Minibinder variants against TsaE

The target is the tRNA threonylcarbamoyladenosine biosynthesis protein TsaE.

Target sequence: MTSLNFTLKNIHQAAQFVLKHAQSNILCFHGQMGAGKTTLIKAIIAQLTGDGAQANSPTFGLVNEYTNENGETLAYHFDLYRIEDEAEALDMGIEEYLYGDKTVFLEWPEKISGLLPDASHYQIDIIDQNERKIGLK

Starting binder: SSRVEELMRMVVEQKLSAKEVVEIYKMIMAELQRQASSRKDFRKLFEKFRKEKMPELRKILKARIEEDKAKEGAKKRRQ

Backbone model:
Amino acid sequence: MTSLNFTLKNIHQAAQFVLKHAQSNILCFHGQMGAGKTTLIKAIIAQLTGDGAQANSPTFGLVNEYTNENGETLAYHFDLYRIEDEAEALDMGIEEYLYGDKTVFLEWPEKISGLLPDASHYQIDIIDQNERKIGLK
Amino acid sequence: SSRVEELMRMVVEQKLSAKEVVEIYKMIMAELQRQASSRKDFRKLFEKFRKEKMPELRKILKARIEEDKAKEGAKKRRQ
């Protein structure tokens, strides 16, 4: 199965699809504004942590750090929409996260395509107001 | 590491575009991964590169991006 249709009611199935097909700790989400990238990422984090995930961000606006109940880092979530170029990404130290050992969720990964190691790429397409499709890209 | 030093020399000594500097960054990362015998070994090589070379590479990349922007602006004004 290389794609899955989903709605908000069964978004956990899309989260499972992503986790099942992941071949890297770096998970890249492609799709237009409003396709549901952030919503899906939050659903995935919920599955990784159950009810216990806490979002912490030492640098608001671009990266969110998610920790478990013991304070251990589980994942980072980067929304790169406002990044202007690869130099800006390097200035924030994104390479430490990309070559680290934690799960990294990226929105707008094309902003740093020259900096990316091997990653798992997903496409979210809008089917209609309520329905989306997640697929391998 | 002589391959990494060679690649860094290209960045420092040649007048590369921003895109070309980013391509060489990617080649350096691939070379570090190729050289590493383990994940721990990769982390060691990576941290050494980050400490010793990355600051200069970032500085050059920034300069090349600004130069590319300035060339584009001057080009528009000549029309």

All structures and effects on binding described here are computed from a model of the interface, and none is measured.

The first variant makes L61S and I65V in the binder's third helix, and predicted affinity falls sharply. Binder L61 lies against target E86 and A87, and I65 against target D85 and A87. The smaller replacements only graze the target, S61 at L90 and V65 at A87, and the binder shifts. The pair probably removes too much nonpolar bulk from this end of the interface.

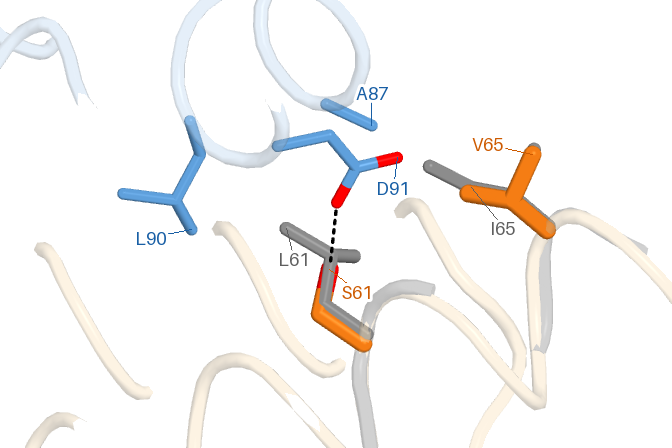
L61S and I65V near target A87, L90 and D91, with the old binder laid onto the new pose, old side chains in gray, new ones in orange and target residues in blue. These views use one predicted model apiece and draw its polar contacts as dashes; a bond that most other predictions lack is treated as absent in the text.

F42K with E47S, in the same helix, scores below the starting design. Binder F42 gives up its packing on target Y99, and the lysine hydrogen bonds to that residue's backbone instead. S47 removes a like-charge approach to target E96, but binder R43 and K62 lose their salt bridges to target E96 and D91. The relief of repulsion seems too small to cover these losses.

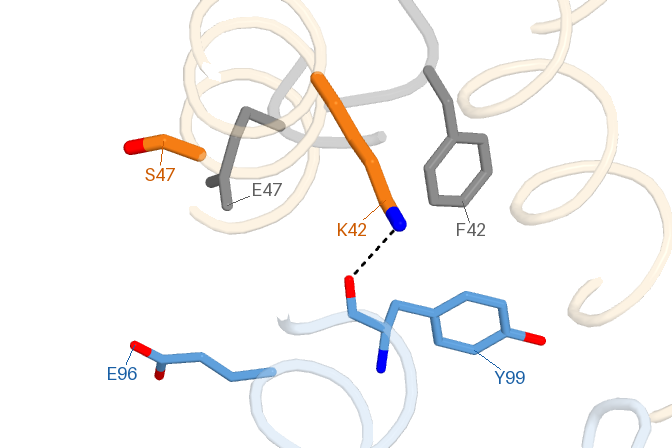
F42K and E47S beside target E96 and Y99.

M54Y with R58K, also in the third helix, scores about level with the start. Binder Y54 keeps the methionine's packing on target E95 and adds a hydrogen bond to it. Where R58 rests on target L90, K58 bonds to the L90 backbone, touches D91 and forms a salt bridge with E95. The pose moves, however, and binder R43 and F46 lose contact with target E96 and E95 respectively, which may cancel the gains.

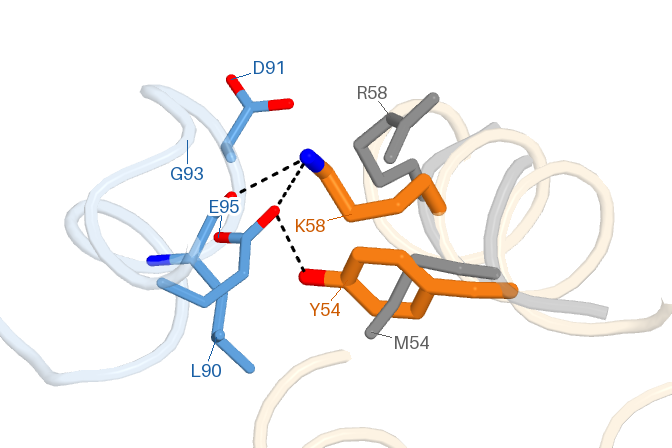
R58K and M54Y near target L90, D91, G93 and E95, with the old binder laid onto the new pose.

The combination of M29F, E47D, K62R and I65V is disfavored by the calculation. In the binder's second helix, F29 trades the methionine's contact with target Y99 for L90 and E95 as the pose shifts. D47 has no stable partner, R62 preserves the salt bridge to target D91, and V65 again only brushes target A87. Lost packing at position 65 is a plausible cost, though the four effects cannot be separated.

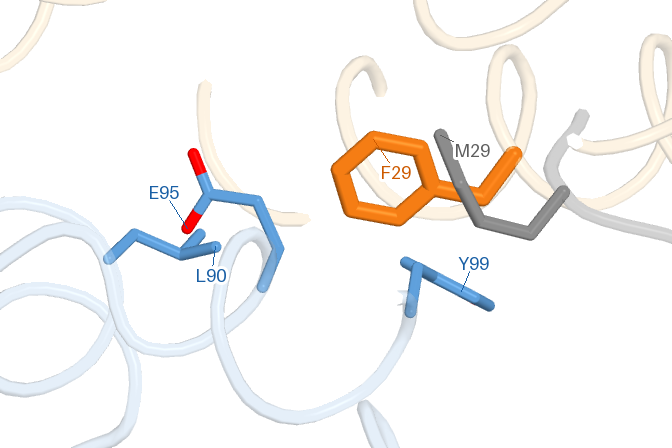
M29F among target L90, E95 and Y99.

With Y25N and R43Y, predicted affinity falls steeply. The model cannot place this variant with confidence, so only the old contacts offer clues. Binder Y25, in the second helix, covers target L90 and L115, a nonpolar surface that a small amide would suit poorly. The other substitution removes binder R43's salt bridge to target E96 and its hydrogen bond to the Y99 backbone.

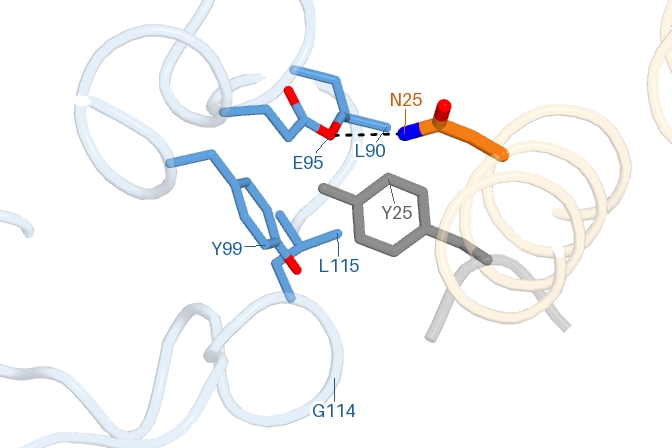
Y25N with target L90, E95, Y99, G114 and L115.

Y25L with F46Q also scores far below the start, again without a reliable pose. Leucine keeps binder position 25 nonpolar but lacks the ring's reach. Glutamine replaces a third-helix ring that lies across target E95, E96 and Y99. Losing either aromatic surface could account for the result.

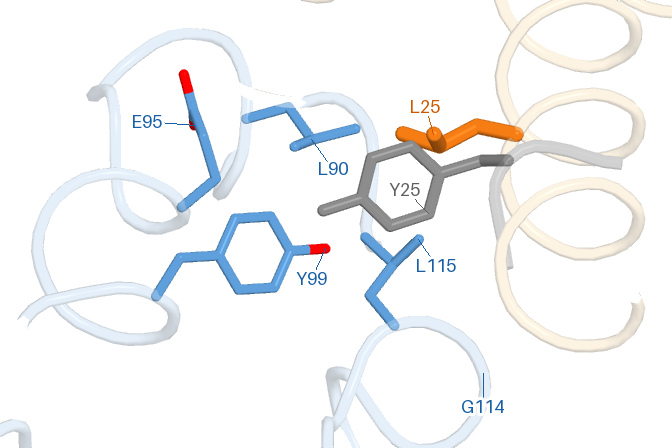
Y25L with target L90, E95, Y99, G114 and L115.

R43P, R50F, L57F and R58E, all in the third helix, leave predicted affinity about unchanged. Binder P43 loses the arginine's contacts, and F50 packs on target E95 and E96 without the former salt bridges. F57, like the leucine, hardly reaches target L90, while E58 leaves L90 and brings a like charge near E95. Binder K26 does gain a salt bridge to target E86, but the contacts do not fully explain such tolerance. The three arginines appear dispensable in this setting, and the starting design stays in place.

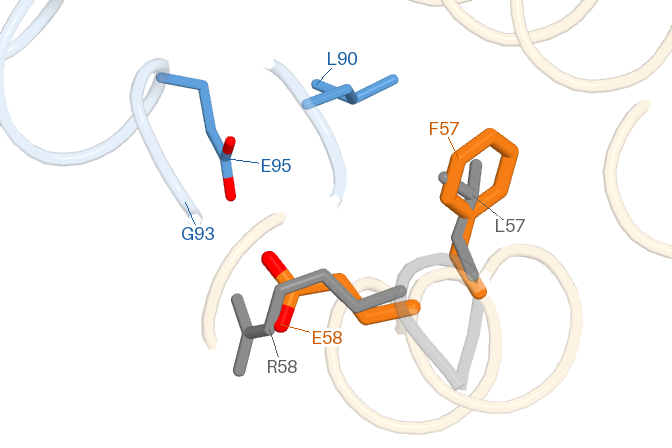
R58E and L57F near target L90, G93 and E95, with the old binder laid onto the new pose.

S17R with M29F is favored by the calculation and becomes the best design so far. Binder position 17 sits in a loop and has no lasting target contact as either residue. F29 now spans target L90, E95 and Y99, where methionine reaches only Y99, and the shifted pose brings binder V22 onto target A87 and L90. The broader packing of the ring is the likelier cause, although the earlier variant containing M29F, in which the ring misses Y99, shows that it guarantees no gain.

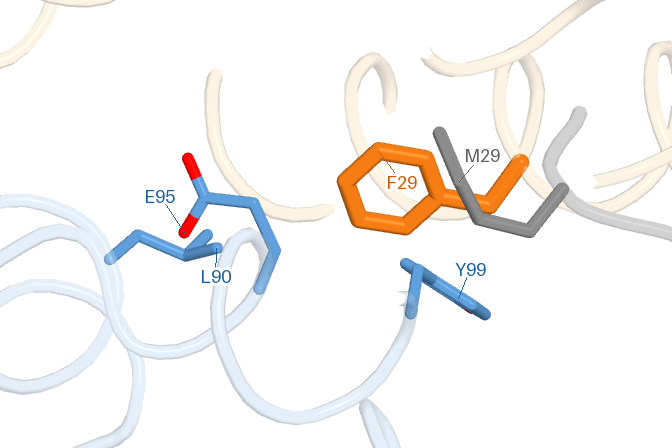
M29F with target L90, E95 and Y99.

Adding K26N, F42M, M54G and K62R to that design raises predicted affinity again, and all four are carried forward. In the second helix, binder K26 has a salt bridge to target E86 and packs on G114 and L115, whereas N26 hydrogen bonds to the G114 backbone. M42 stays on target Y99, G54 gives up contact with E95, and R62 adds packing on A87 to its salt bridge with D91. The binder resettles with V22 against target G114 and L115 and R39 against D101. A better overall fit may be responsible, since no single substitution is isolated.

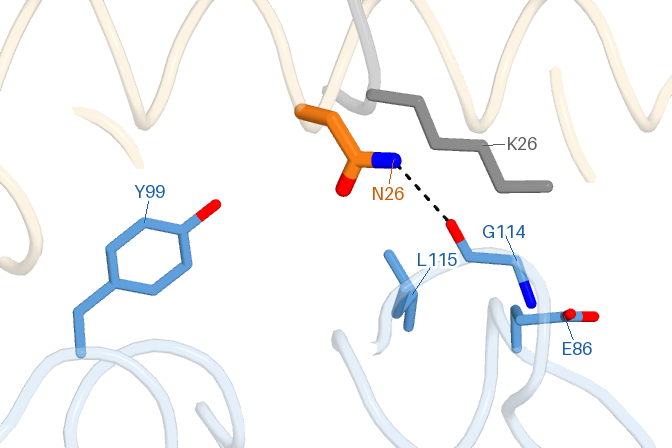
K26N near target E86, Y99, G114 and L115.

R62K with I65F scores below the best design so far. Binder K62 keeps the arginine's contacts with target A87 and D91, and F65 extends from target D85 to E86 and A87. The contacts do not explain the decline, and a longer list of neighbors evidently need not mean a better prediction.

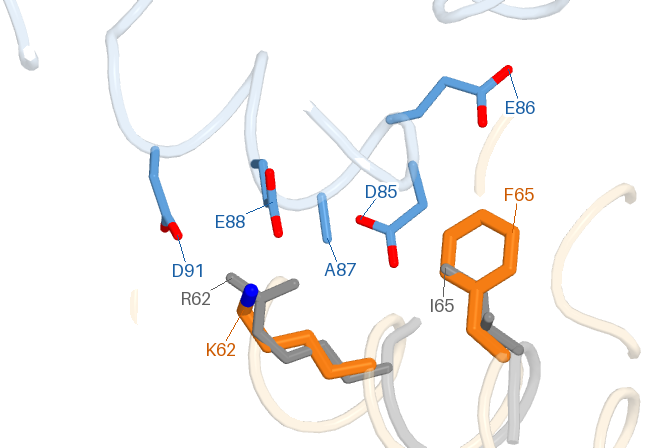
R62K and I65F beside target D85, E86, A87, E88 and D91.

F29V with R58Y is strongly disfavored, and its placement is uncertain. Valine is probably too short to span target L90, E95 and Y99 as binder F29 does. Binder R58 by now packs on target L90 and D91 and pairs with the D91 charge, a salt bridge that tyrosine cannot make. Because earlier variants tolerate lysine and glutamate at 58, suspicion leans toward the loss of F29.

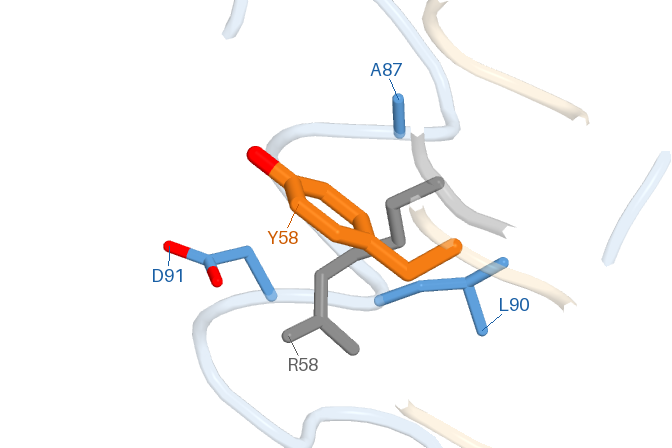
R58Y near target A87, L90 and D91.

Predicted affinity drops a long way with F46E and E47M. No dependable pose emerges, but binder E47 has little contact to lose, only skimming target E96. F46E removes the ring lying on target E95, E96 and Y99 and puts a negative charge beside two glutamates, making it the more likely cause.

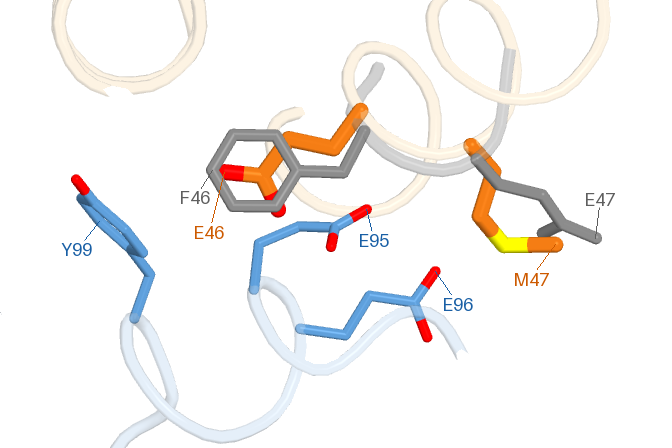
F46E and E47M near target E95, E96 and Y99, with the variant laid onto the earlier design's pose.

V22N with F29R, both in the second helix, scores far below the best design so far and leaves the pose unresolved. Binder V22 sits against target E86, G114 and L115, and F29 against L90, E95 and Y99. Arginine might in principle pair with target E95, but both substitutions put polar groups where nonpolar ones fit, and burying them is probably costly.

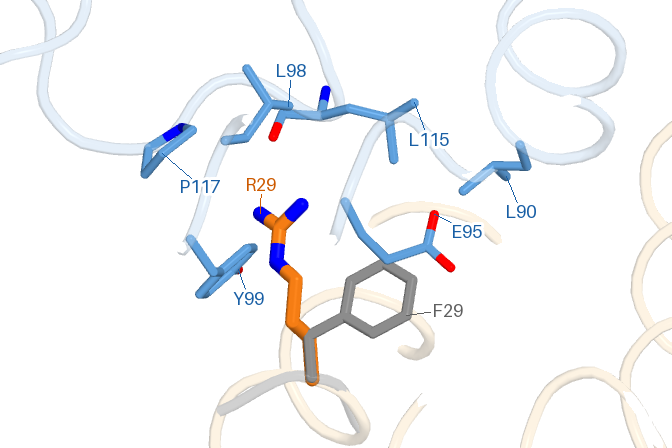
F29R among target L90, E95, L98, Y99, L115 and P117, with the variant laid onto the earlier design's pose.

Y25F with R50H raises predicted affinity, giving a new best design so far. Binder F25 keeps the packing on target L90, which suggests that the tyrosine hydroxyl is unnecessary. Binder R50 touches target G93 and forms salt bridges with E95 and E96. H50 instead hydrogen bonds to the backbone of target L90 and D91, packs on D91 and bonds to E95. A compact polar ring may suit this spot better than a long flexible charge, though Y25F may share the credit.

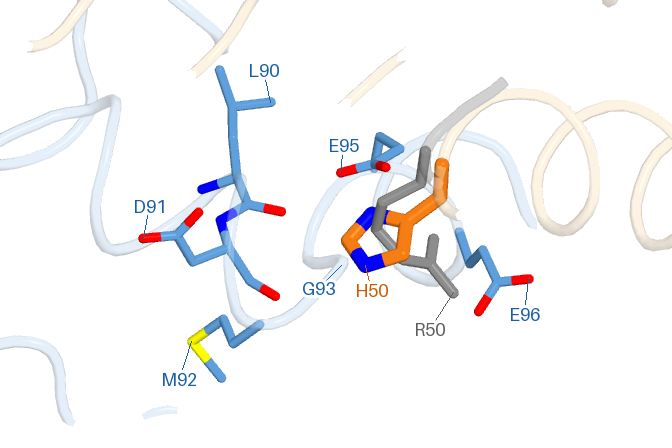
R50H with target L90, D91, M92, G93, E95 and E96.

The calculation strongly disfavors N26T with R62E and finds no trustworthy pose for it. Threonine may be too short to reproduce binder N26's hydrogen bond to the target G114 backbone. R62E turns the salt bridge with target D91 into a likely repulsion, and either change could be responsible.

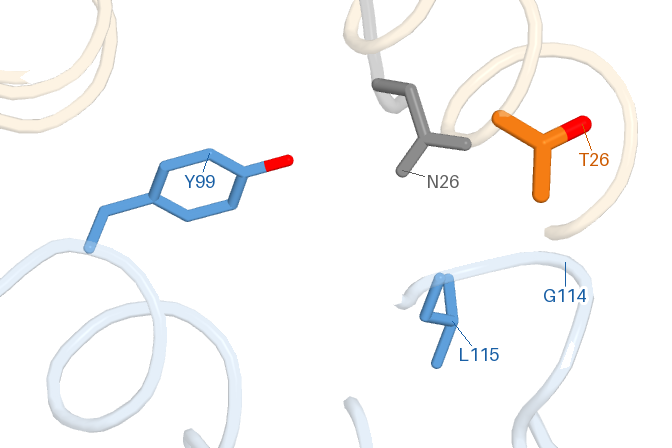
N26T near target Y99, G114 and L115.

M42F with H50A scores far below the best design so far, with no clear placement on the target. Binder M42 by now only grazes target Y99 and G100, and phenylalanine is the starting residue there. Alanine cannot make the histidine's side-chain hydrogen bonds around target L90, D91 and E95, nor offer the bulk of arginine or phenylalanine, so H50A is the more probable cause.

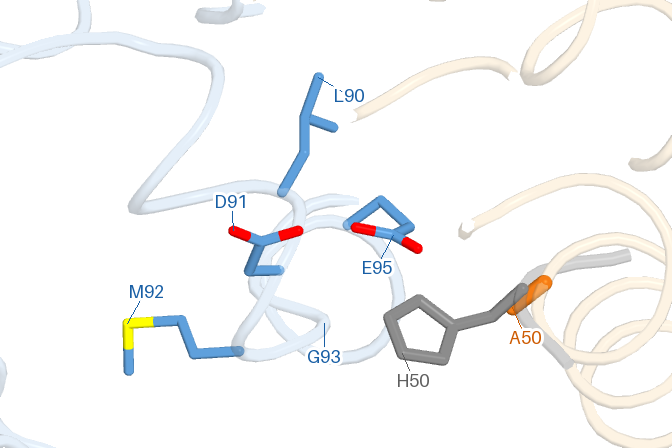
H50A near target L90, D91, M92, G93 and E95, with the variant laid onto the earlier design's pose.

With V22I, F46Y, L61I and I65V, predicted affinity falls sharply and the model again settles on no pose. Each change is conservative, but each alters a packing residue: binder V22 on target E86, G114 and L115, F46 on E95 and Y99, L61 on A87, and I65 on D85. The interface may be sensitive to exact shape, although the responsible position is unknown.

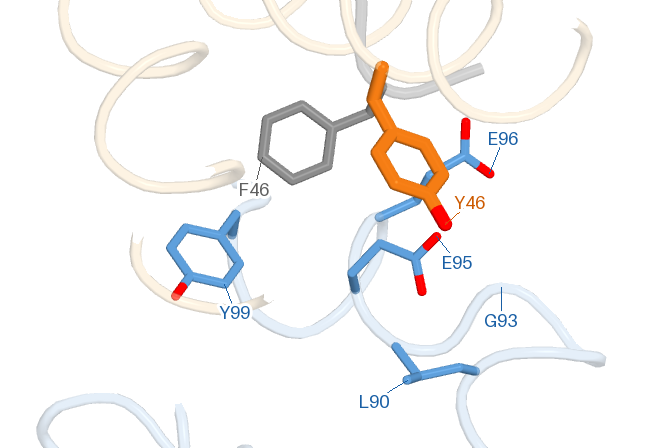
F46Y near target L90, G93, E95, E96 and Y99, with the variant laid onto the earlier design's pose.

The best design overall carries S17R, Y25F, K26N, M29F, F42M, R50H, M54G and K62R. It scores far above the start, and its predicted interface is confident.

Final binder: SSRVEELMRMVVEQKLRAKEVVEIFNMIFAELQRQASSRKDMRKLFEKFHKEKGPELRKILRARIEEDKAKEGAKKRRQ

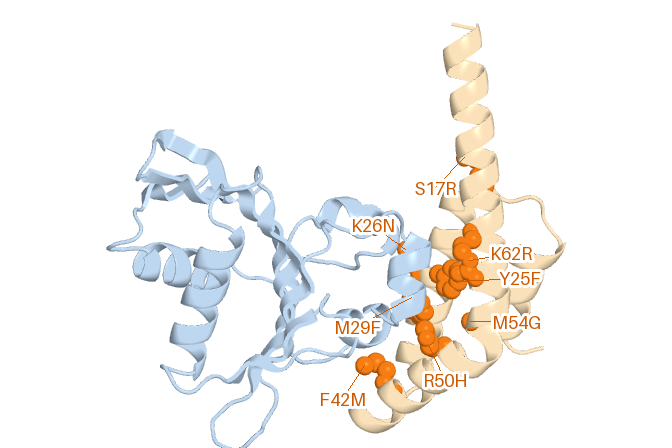
The whole final complex, with the target in pale blue, the binder in pale orange and the side chains that differ from the start as orange spheres.

Although this face of TsaE is acidic, the predictions favor a binder built around aromatic packing. They favor phenylalanine at binder positions 25, 29 and 46, together covering target L90, E95 and Y99. Aliphatic residues flank these rings, with V22 at target E86, G114 and L115, L61 at A87 and I65 at D85. The favored polar contacts are binder N26 to the target G114 backbone, H50 to the L90 and D91 backbone and to E95, and R58 and R62 to D91. Binder positions 43 and 54 appear more forgiving.

The predictions argue against replacing the rings with smaller or polar residues, trimming positions 50, 61 or 65 to short side chains, and placing acids at 46 or 62. Extra salt bridges or bulk do not reliably help. Every variant changes several residues at once, so each of these preferences remains an inference from combinations.